# Editing a minibinder against a Lactobacillus S-layer protein

The starting design was a 67-residue minibinder against the S-layer protein C-terminal domain-containing protein of Lactobacillus acetotolerans. All structures and binding outcomes here were computed predictions, with nothing measured in the laboratory.

Target sequence, possibly a single domain: MKANNFTKVAYPDLANSELSPNAKQDSNKAFTVKALKHNAYLYNQEGKRANKVILNLNSKVKTYGTKTINGRKFYVADNNYYIAAGNIDATKRKLTHNAYVYSQYGNRLGRKVVKQYQVVGTYGDPVGIHGKSYYIIGSGRYLKRANFETR

Starting binder: EEEEEDDYIRVYLEVDYGGKTKILPFLVDKDVTLKEIKSSPVLLIIIRSGDFTGPFTYRIRFERRRR

In silico complex, binder last:
């Protein structure tokens, strides 16, 4: 079924739900608050997507260390949920070409250029903007994926 | 892995705590059900990151992104 049915029928506001963050919570466990640098799925203990929720870029999440599941590094979120580490930590990638810097809208940011062979940090999987593929390198800063590929 | 930026619905978690309301956005797949949202532990993760240190109530508002 196409998603357009959701757009024609607004969900009603859900009733207030009772939650207590201090009940039976691991409030004594050490944590570090991390900002997401990419939209992020939540994964289960098997390294598979746990639900249909996506945490927004720039959201803050309490993390309780890291874990490797099936060769992939995750941050431990509350209880049994995991966030792919690449959405929080930079992955170093070397440019194979000079690269202009783009905004989240696909517009070039002035004359900013990252030189061929420089190593930059990228976050998460490439994103599509107007038919082009980009890596996120920082807040509002994107490099075309093609500039990391061998030609 | 293919990425489609428009395959989600923007959702707002409105949290009432200490007489004040804080609004926390997140996203869901377009085919999400109300049951899946209500049982989703992501709401708890978002709330625990929001500096709330006691009981609170919340509600969820859905918003369709402009295409």
């Amino acid at each position: 079924m196409k998603a357009n049915n959701f757009t024609k029928v607004a969900y009603p506001d859900l009733a207030n739900s009772e939650l207590s963050p201090n009940a039976k919570q691991d409030s004594n466990k050490a944590f570090t608050v991390k900002a997401l640098k990419h939209n992020a799925y939540l994964y289960n203990q098997e390294g598979k997507r746990a639900n249909k929720v996506i945490l927004n870029l720039n959201s803050k999440v309490k993390t309780y260390g890291t874990k490797t599941i099936n060769g992939r590094k995750f941050y431990v979120a509350d209880n049994n949920y995991y966030i792919a580490a690449g959405n929080i930590d930079a992955t170093k990638r070397k440019l194979t070409h000079n690269a202009y810097v783009y905004s989240q809208y696909g517009n070039r940011l002035g004359r900013k250029v990252v030189k061929q062979y420089q190593v930059v940090g990228t976050y998460g999987d490439p994103v599509g903007i107007h038919g082009k593929s980009y890596y996120i390198i920082g807040s509002g800063r994107y490099l075309k994926r093609a500039n990391f590929e061998t030609r | 892995e293919e990425e489609e930026e428009d395959d989600y619905i923007r959702v707002y978690l409105e949290v009432d705590y200490g007489g004040k309301t804080k609004i926390l956005p997140f996203l869901v797949d377009k085919d999400v059900t109300l049951k899946e949202i209500k049982s989703s532990p992501v709401l708890l993760i978002i709330i625990r990151s929001g500096d709330f240190t006691g009981p609170f109530t919340y509600r969820i508002r859905f918003e369709r992104r402009r295409r």

The binder's second strand lay along the target, with Leu27 and Asp29 forming backbone hydrogen bonds to target Ile54 and Lys52. Its second helix set Pro41, Val42, Ile45 and Ile46 against a hydrophobic patch including target Leu42, Val53, Leu55 and Tyr81. Each candidate was made from, and compared with, the best design so far, called the template.

## 1. Glu36Arg and Arg48Gln

Computed binding went down with Glu36Arg and Arg48Gln. Glu36, in the first helix, had formed a salt bridge with target Lys52, whereas arginine found no lasting partner. In the second helix, Gln48 reduced a salt bridge with target Asp78 to a hydrogen bond. Either lost charge pair could explain the decline.

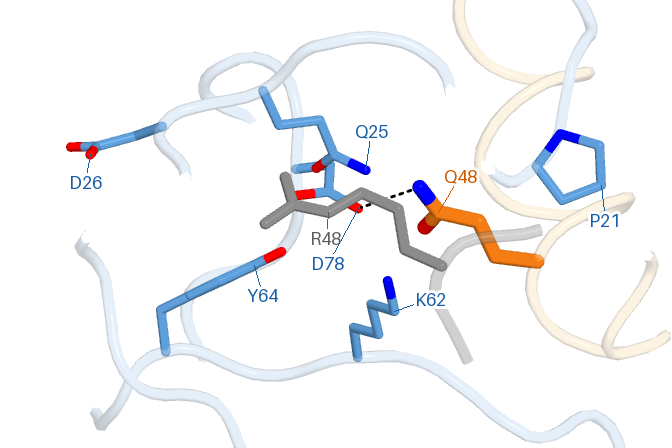
Arg48Gln near target Gln25, Lys62 and Asp78, with the old side chain gray, the new one orange and target residues blue. Each close-up shows one of several predicted models, with close polar atoms joined by dashes; the discussion ignores those that don't recur across predictions.

## 2. Phe26Glu and Phe62Ile

Phe26Glu with Phe62Ile was expected to hurt greatly, and the binder could not be placed reliably. Phe26, on the second strand, had rested on target Val53, while Phe62, on the third, had grazed target Tyr11. A carboxylate would suit valine poorly, but this pair could not assign blame.

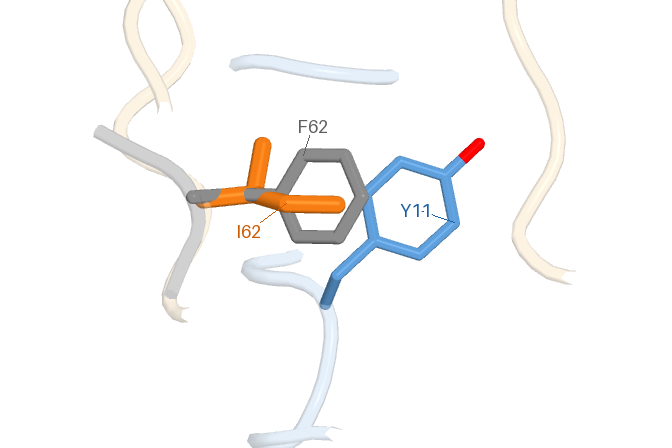
Phe62Ile near target Tyr11, with the variant laid onto the template's pose.

## 3. Glu3Phe and Leu44Pro

Glu3Phe and Leu44Pro raised computed binding, and this candidate became the template. In the N-terminal loop, Glu3 had scarcely reached the target. Phe3 settled against target His38, Asn39 and Ile54 and made backbone hydrogen bonds with target Pro126 and Gly128. Pro44, in the second helix, made no stable contact. The ring plausibly anchored the loop, although the proline may have contributed as the pose shifted.

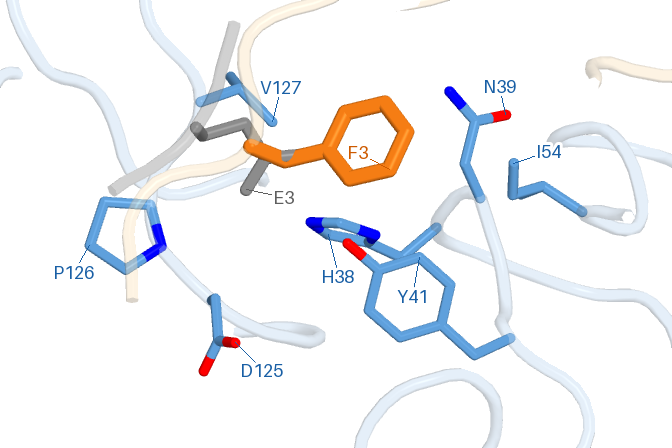
Glu3Phe among target His38, Asn39, Tyr41, Ile54 and Pro126.

## 4. Phe62Ile

Phe62Ile alone left computed binding about level and was not kept. Phenylalanine had leaned on target Tyr11, which isoleucine only brushed. This tolerance pointed to Phe26Glu as the likelier problem in candidate 2, though the template had since changed.

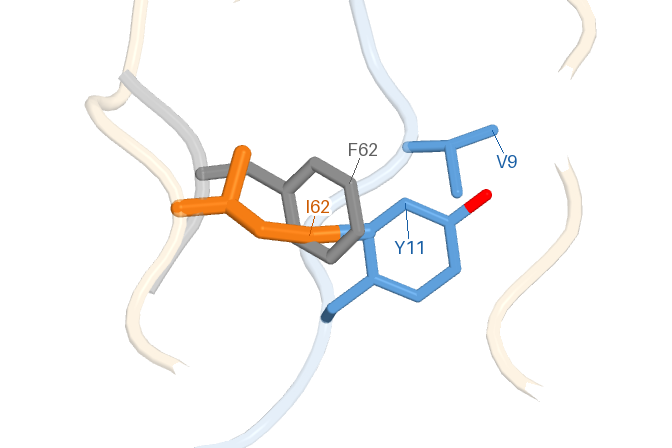
Phe62Ile beside target Val9 and Tyr11.

## 5. Glu1Pro and Arg59Glu

Glu1Pro with Arg59Glu was expected to hurt. The terminal proline met target Pro126, but position 59, on the third strand, lost its contact with target Ala15. Binder Glu2 also moved near target Asp125, where like charges may have repelled.

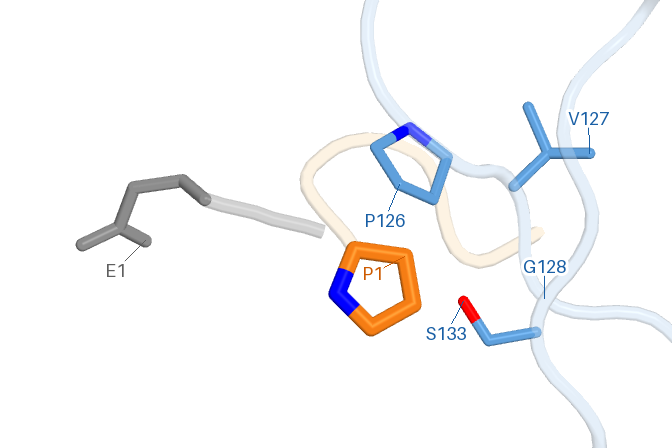
Glu1Pro near target Pro126 and Val127, with the old binder laid onto the new pose.

## 6. Val28Tyr and Ser40Leu

Computed binding fell sharply with Val28Tyr and Ser40Leu, leaving no trustworthy pose. Strand residue Val28 and loop residue Ser40 had both touched target Val53, so enlarging them may have overcrowded that spot.

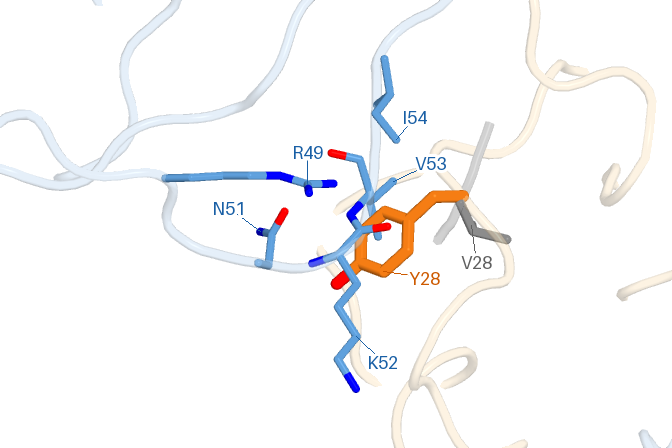
Val28Tyr near target Lys52 and Val53, with the variant laid onto the template's pose.

## 7. Glu1Lys and Ser40Leu

Glu1Lys and Ser40Leu lowered computed binding. Lys1, like the glutamate, only skimmed target Asp125 and Pro126. Leu40 still met target Val53, but the binder shifted and its Phe3 lost target His38. Because Leu40 allowed a pose here, the tyrosine probably contributed to candidate 6's collapse.

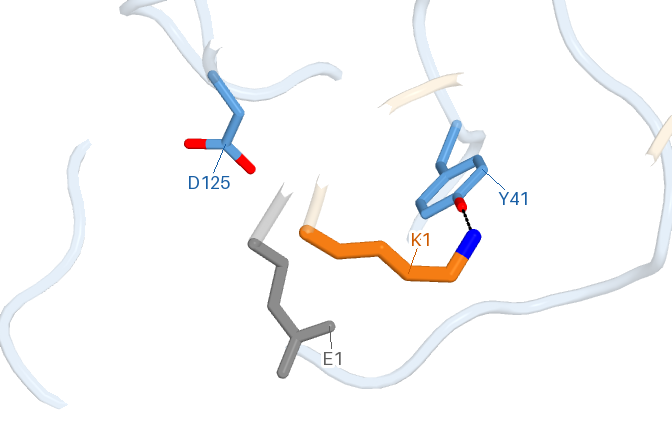
Glu1Lys with target Tyr41 and Asp125.

## 8. Glu1Met and Thr33Val

Glu1Met with Thr33Val was expected to hurt severely, and no dependable pose emerged. Both original loop residues had been peripheral, Glu1 near target Asp125 and Thr33 near target Tyr11. Such faint contacts did not explain the result.

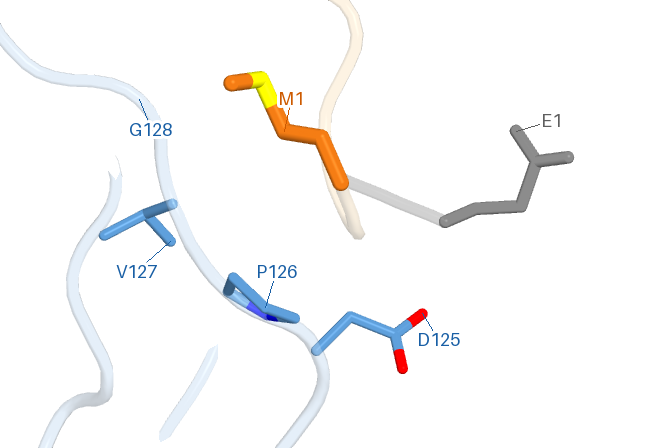
Glu1Met near target Asp125 and Pro126, with the variant laid onto the template's pose.

## 9. Pro41Trp and Ile60Tyr

With Pro41Trp and Ile60Tyr, computed binding went down. Pro41 had fitted against target Leu42 and Tyr81; Trp41 instead made a backbone hydrogen bond to target Asn79. On the third strand, Tyr60 reached target Leu14. The added bulk may have displaced the second helix, whose Arg48 lost its salt bridge with target Asp78.

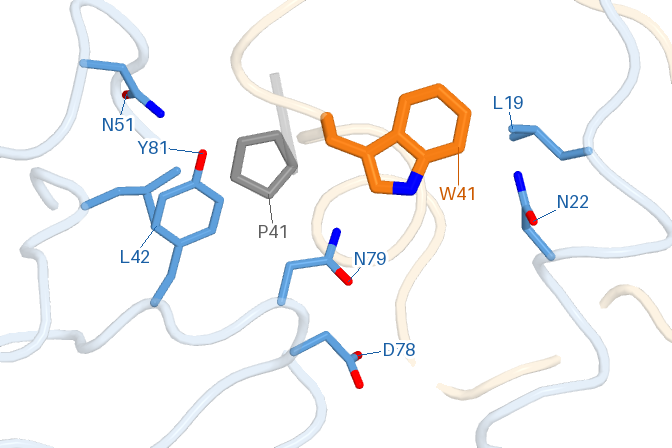
Pro41Trp among target Leu42, Asn79 and Tyr81.

## 10. Ser40Met

Ser40Met reduced computed binding. Methionine kept the contact with target Val53 and added target Lys52, but the pose moved, separating binder Leu27 from target Asn39. Together with both leucine candidates, this suggested that position 40 suited a small side chain.

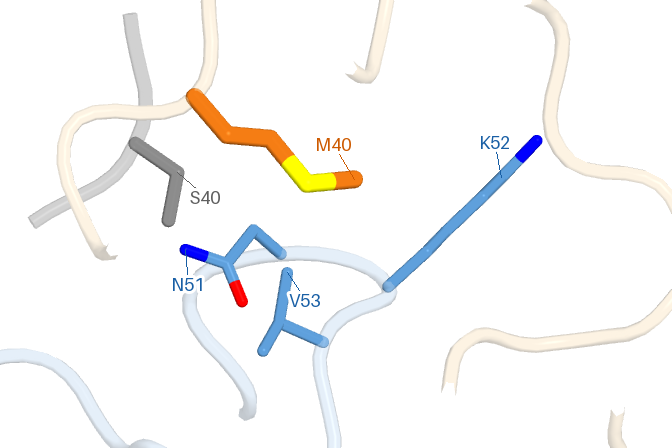
Ser40Met beside target Asn51, Lys52 and Val53.

## 11. Phe26Leu

Phe26Leu was expected to hurt. Where the ring had lain against target Val53, leucine made only glancing contact, and neighboring binder Leu27 lost target Asn39. Hydrophobicity alone seemed insufficient: a need for the broad ring would fit both this result and the earlier glutamate.

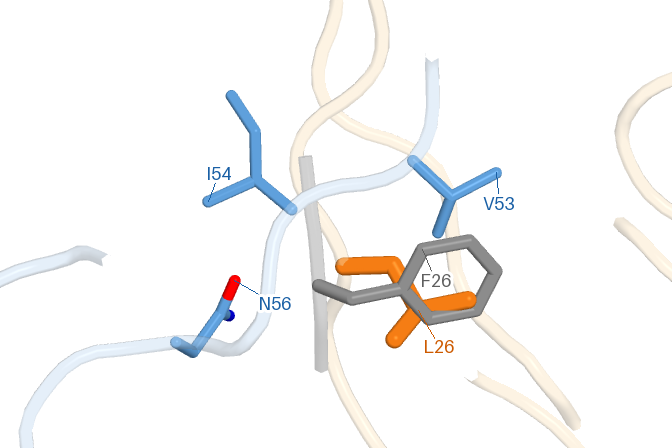
Phe26Leu beside target Val53, Ile54 and Asn56.

## 12. Gly54Pro

Computed binding went up with Gly54Pro, which was carried into the template. Neither residue at this binder loop position held a target contact. Proline restricts the backbone, so it may have acted through the loop's shape. In the shifted pose, binder Glu5 hydrogen-bonded to target Asn39, and binder Ser49 met target Val61.

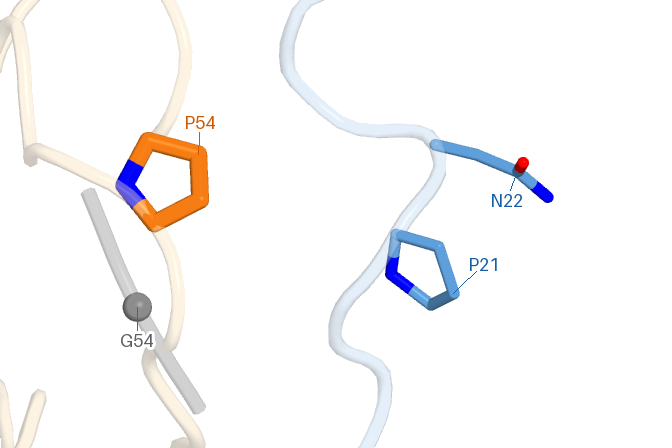
Gly54Pro with target Pro21 and Asn22.

## 13. Leu27Ala

Leu27Ala sent computed binding far down. Alanine preserved the strand's backbone hydrogen bond and packing with target Ile54 but no longer reached target Asn39. A new backbone bond to target Asn56 did not compensate, suggesting that the strand needed leucine's nonpolar bulk as well as backbone pairing.

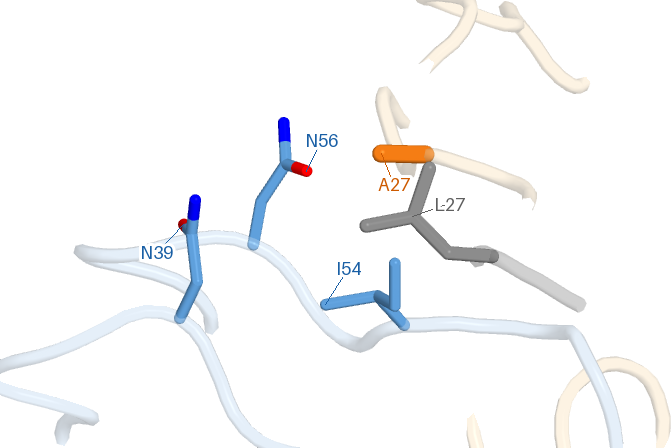
Leu27Ala beside target Asn39, Ile54 and Asn56.

## 14. Leu34Ala and Ser49Ile

Leu34Ala with Ser49Ile was expected to hurt badly. In the first helix, Leu34 had only brushed target Ala15. In the second, Ser49 had touched target Val61 and hydrogen-bonded to the backbone of target Lys62, which isoleucine's side chain cannot do. Neither replacement held a contact, and either could have been responsible.

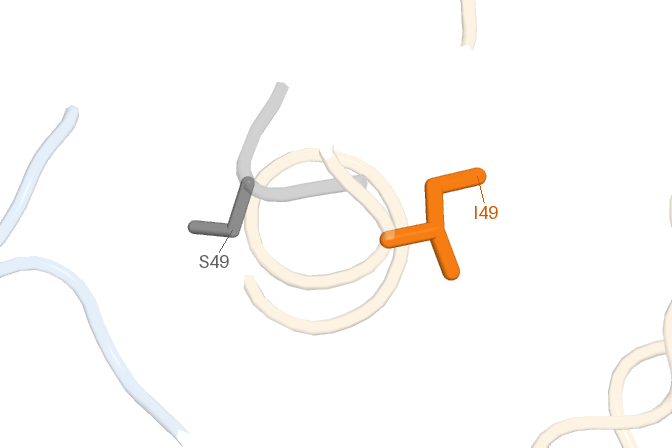
Ser49Ile, with the old binder laid onto the new pose and no target residue close enough to draw.

## 15. Phe3Ile and Val32Ala

A large drop in computed binding followed Phe3Ile and Val32Ala. Phe3 had nestled among target His38, Asn39, Tyr41 and Ile54; isoleucine retained only Tyr41 and lost the backbone hydrogen bonds. Loop residue Ala32 still touched target Lys52, making the missing ring the likelier, though unisolated, cause.

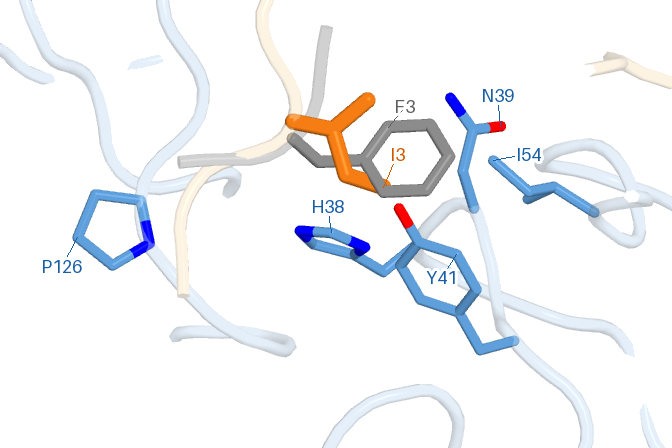
Phe3Ile among target His38, Asn39, Tyr41 and Ile54.

## 16. Glu4Lys and Asp51Gly

Glu4Lys with Asp51Gly was expected to help, and both entered the template. Each loop position gave something up: Lys4 left target Gly128, and Gly51 lost a salt bridge with target Lys62. As the binder resettled, its Glu1 paired with target Arg49 and its Tyr8 bonded to the backbone of target Asn51. The benefit may have come from this rearrangement, with neither edit separable.

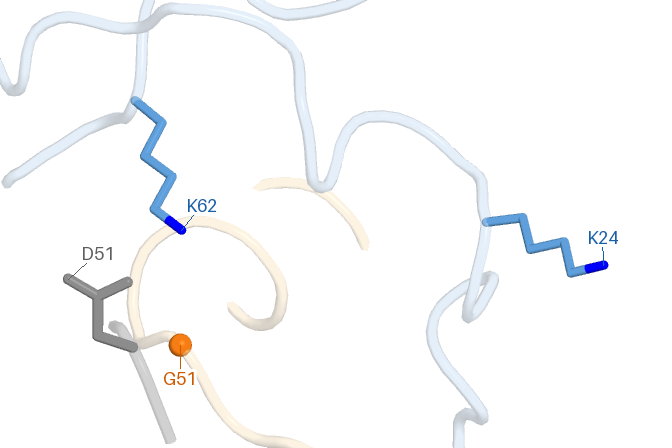
Asp51Gly near target Lys24 and Lys62.

## 17. Leu27Ala and Ile60Phe

Computed binding dropped steeply with Leu27Ala and Ile60Phe. Phe60 kept isoleucine's contact with target Leu14, while Ala27 lost packing against target Asn39 and Asn56. Given candidate 13, shortening Leu27 probably accounted for much of the loss.

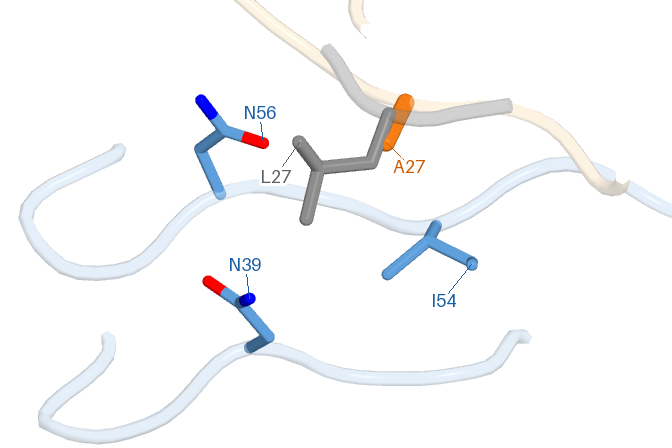
Leu27Ala with target Asn39, Ile54 and Asn56.

## 18. Glu5Pro and Leu34Tyr

Glu5Pro and Leu34Tyr were expected to hurt greatly. Loop position 5 stayed against target Val127. Leu34 had by now settled on target Tyr11 and Leu14, whereas tyrosine merely grazed target Thr7. The larger ring may have fitted poorly, or proline may have distorted the loop, where binder Phe3 lost target Tyr41.

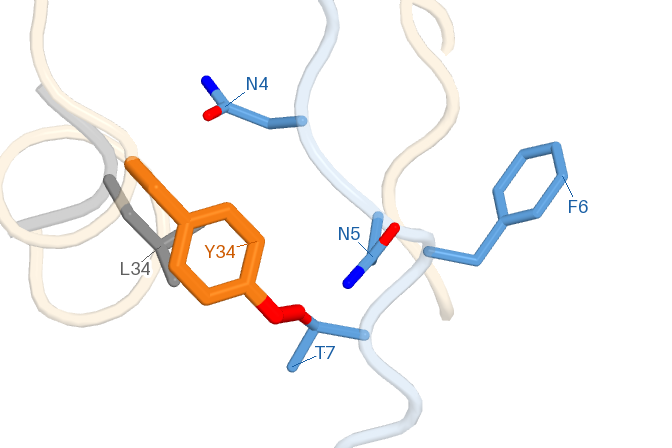
Leu34Tyr near target Phe6 and Thr7, with the old binder laid onto the new pose.

## 19. Phe62Lys

Phe62Lys drove computed binding down sharply. The ring had rested on target Tyr11; lysine met target Asn4 in a shifted pose. Since isoleucine had been tolerated earlier, this position seemed to need nonpolar character more than aromaticity.

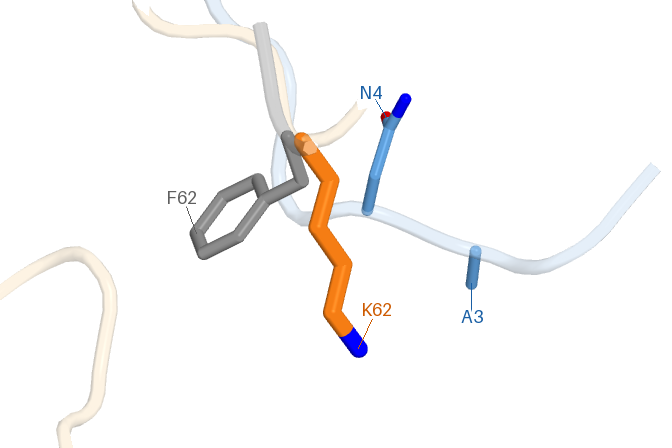
Phe62Lys near target Ala3 and Asn4, with the old binder laid onto the new pose.

## The final design and what the predictions favored

Candidate 16 was the best overall, carrying Glu3Phe, Glu4Lys, Leu44Pro, Asp51Gly and Gly54Pro. Its computed binding was far above the starting design's, and its interface was confidently predicted.

Final binder: EEFKEDDYIRVYLEVDYGGKTKILPFLVDKDVTLKEIKSSPVLPIIIRSGGFTPPFTYRIRFERRRR

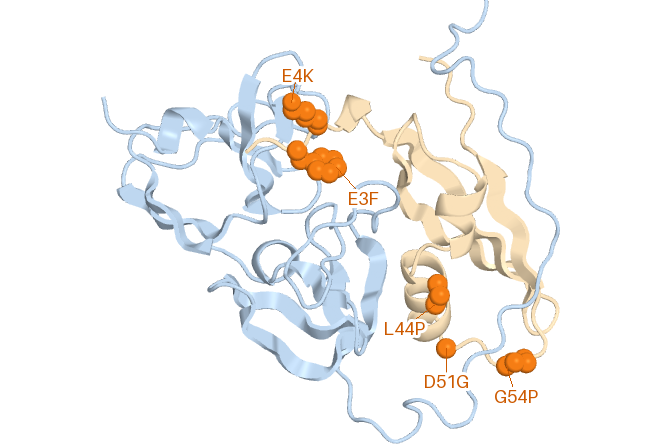
The final complex, with the target pale blue, the binder pale orange and side chains differing from the start as orange spheres.

The predictions favored a binder strand paired with target Lys52 and Ile54, bearing an aromatic Phe26 and a full-sized hydrophobic Leu27. They also favored a ring at binder position 3, among target His38, Asn39, Tyr41 and Ile54, and a nonpolar residue at 62 against target Tyr11. Binder position 40 did best small, and loop position 54 did better as proline than glycine.

Evidence from paired edits, less certain, supported keeping the binder's compact Val28 and Pro41, aliphatic Leu34, hydrogen-bonding Ser49, and positive Arg48 opposite target Asp78. The changes to avoid, by these predictions, were trimming the hydrophobic anchors, replacing them with charges, and crowding target Val53 with larger side chains.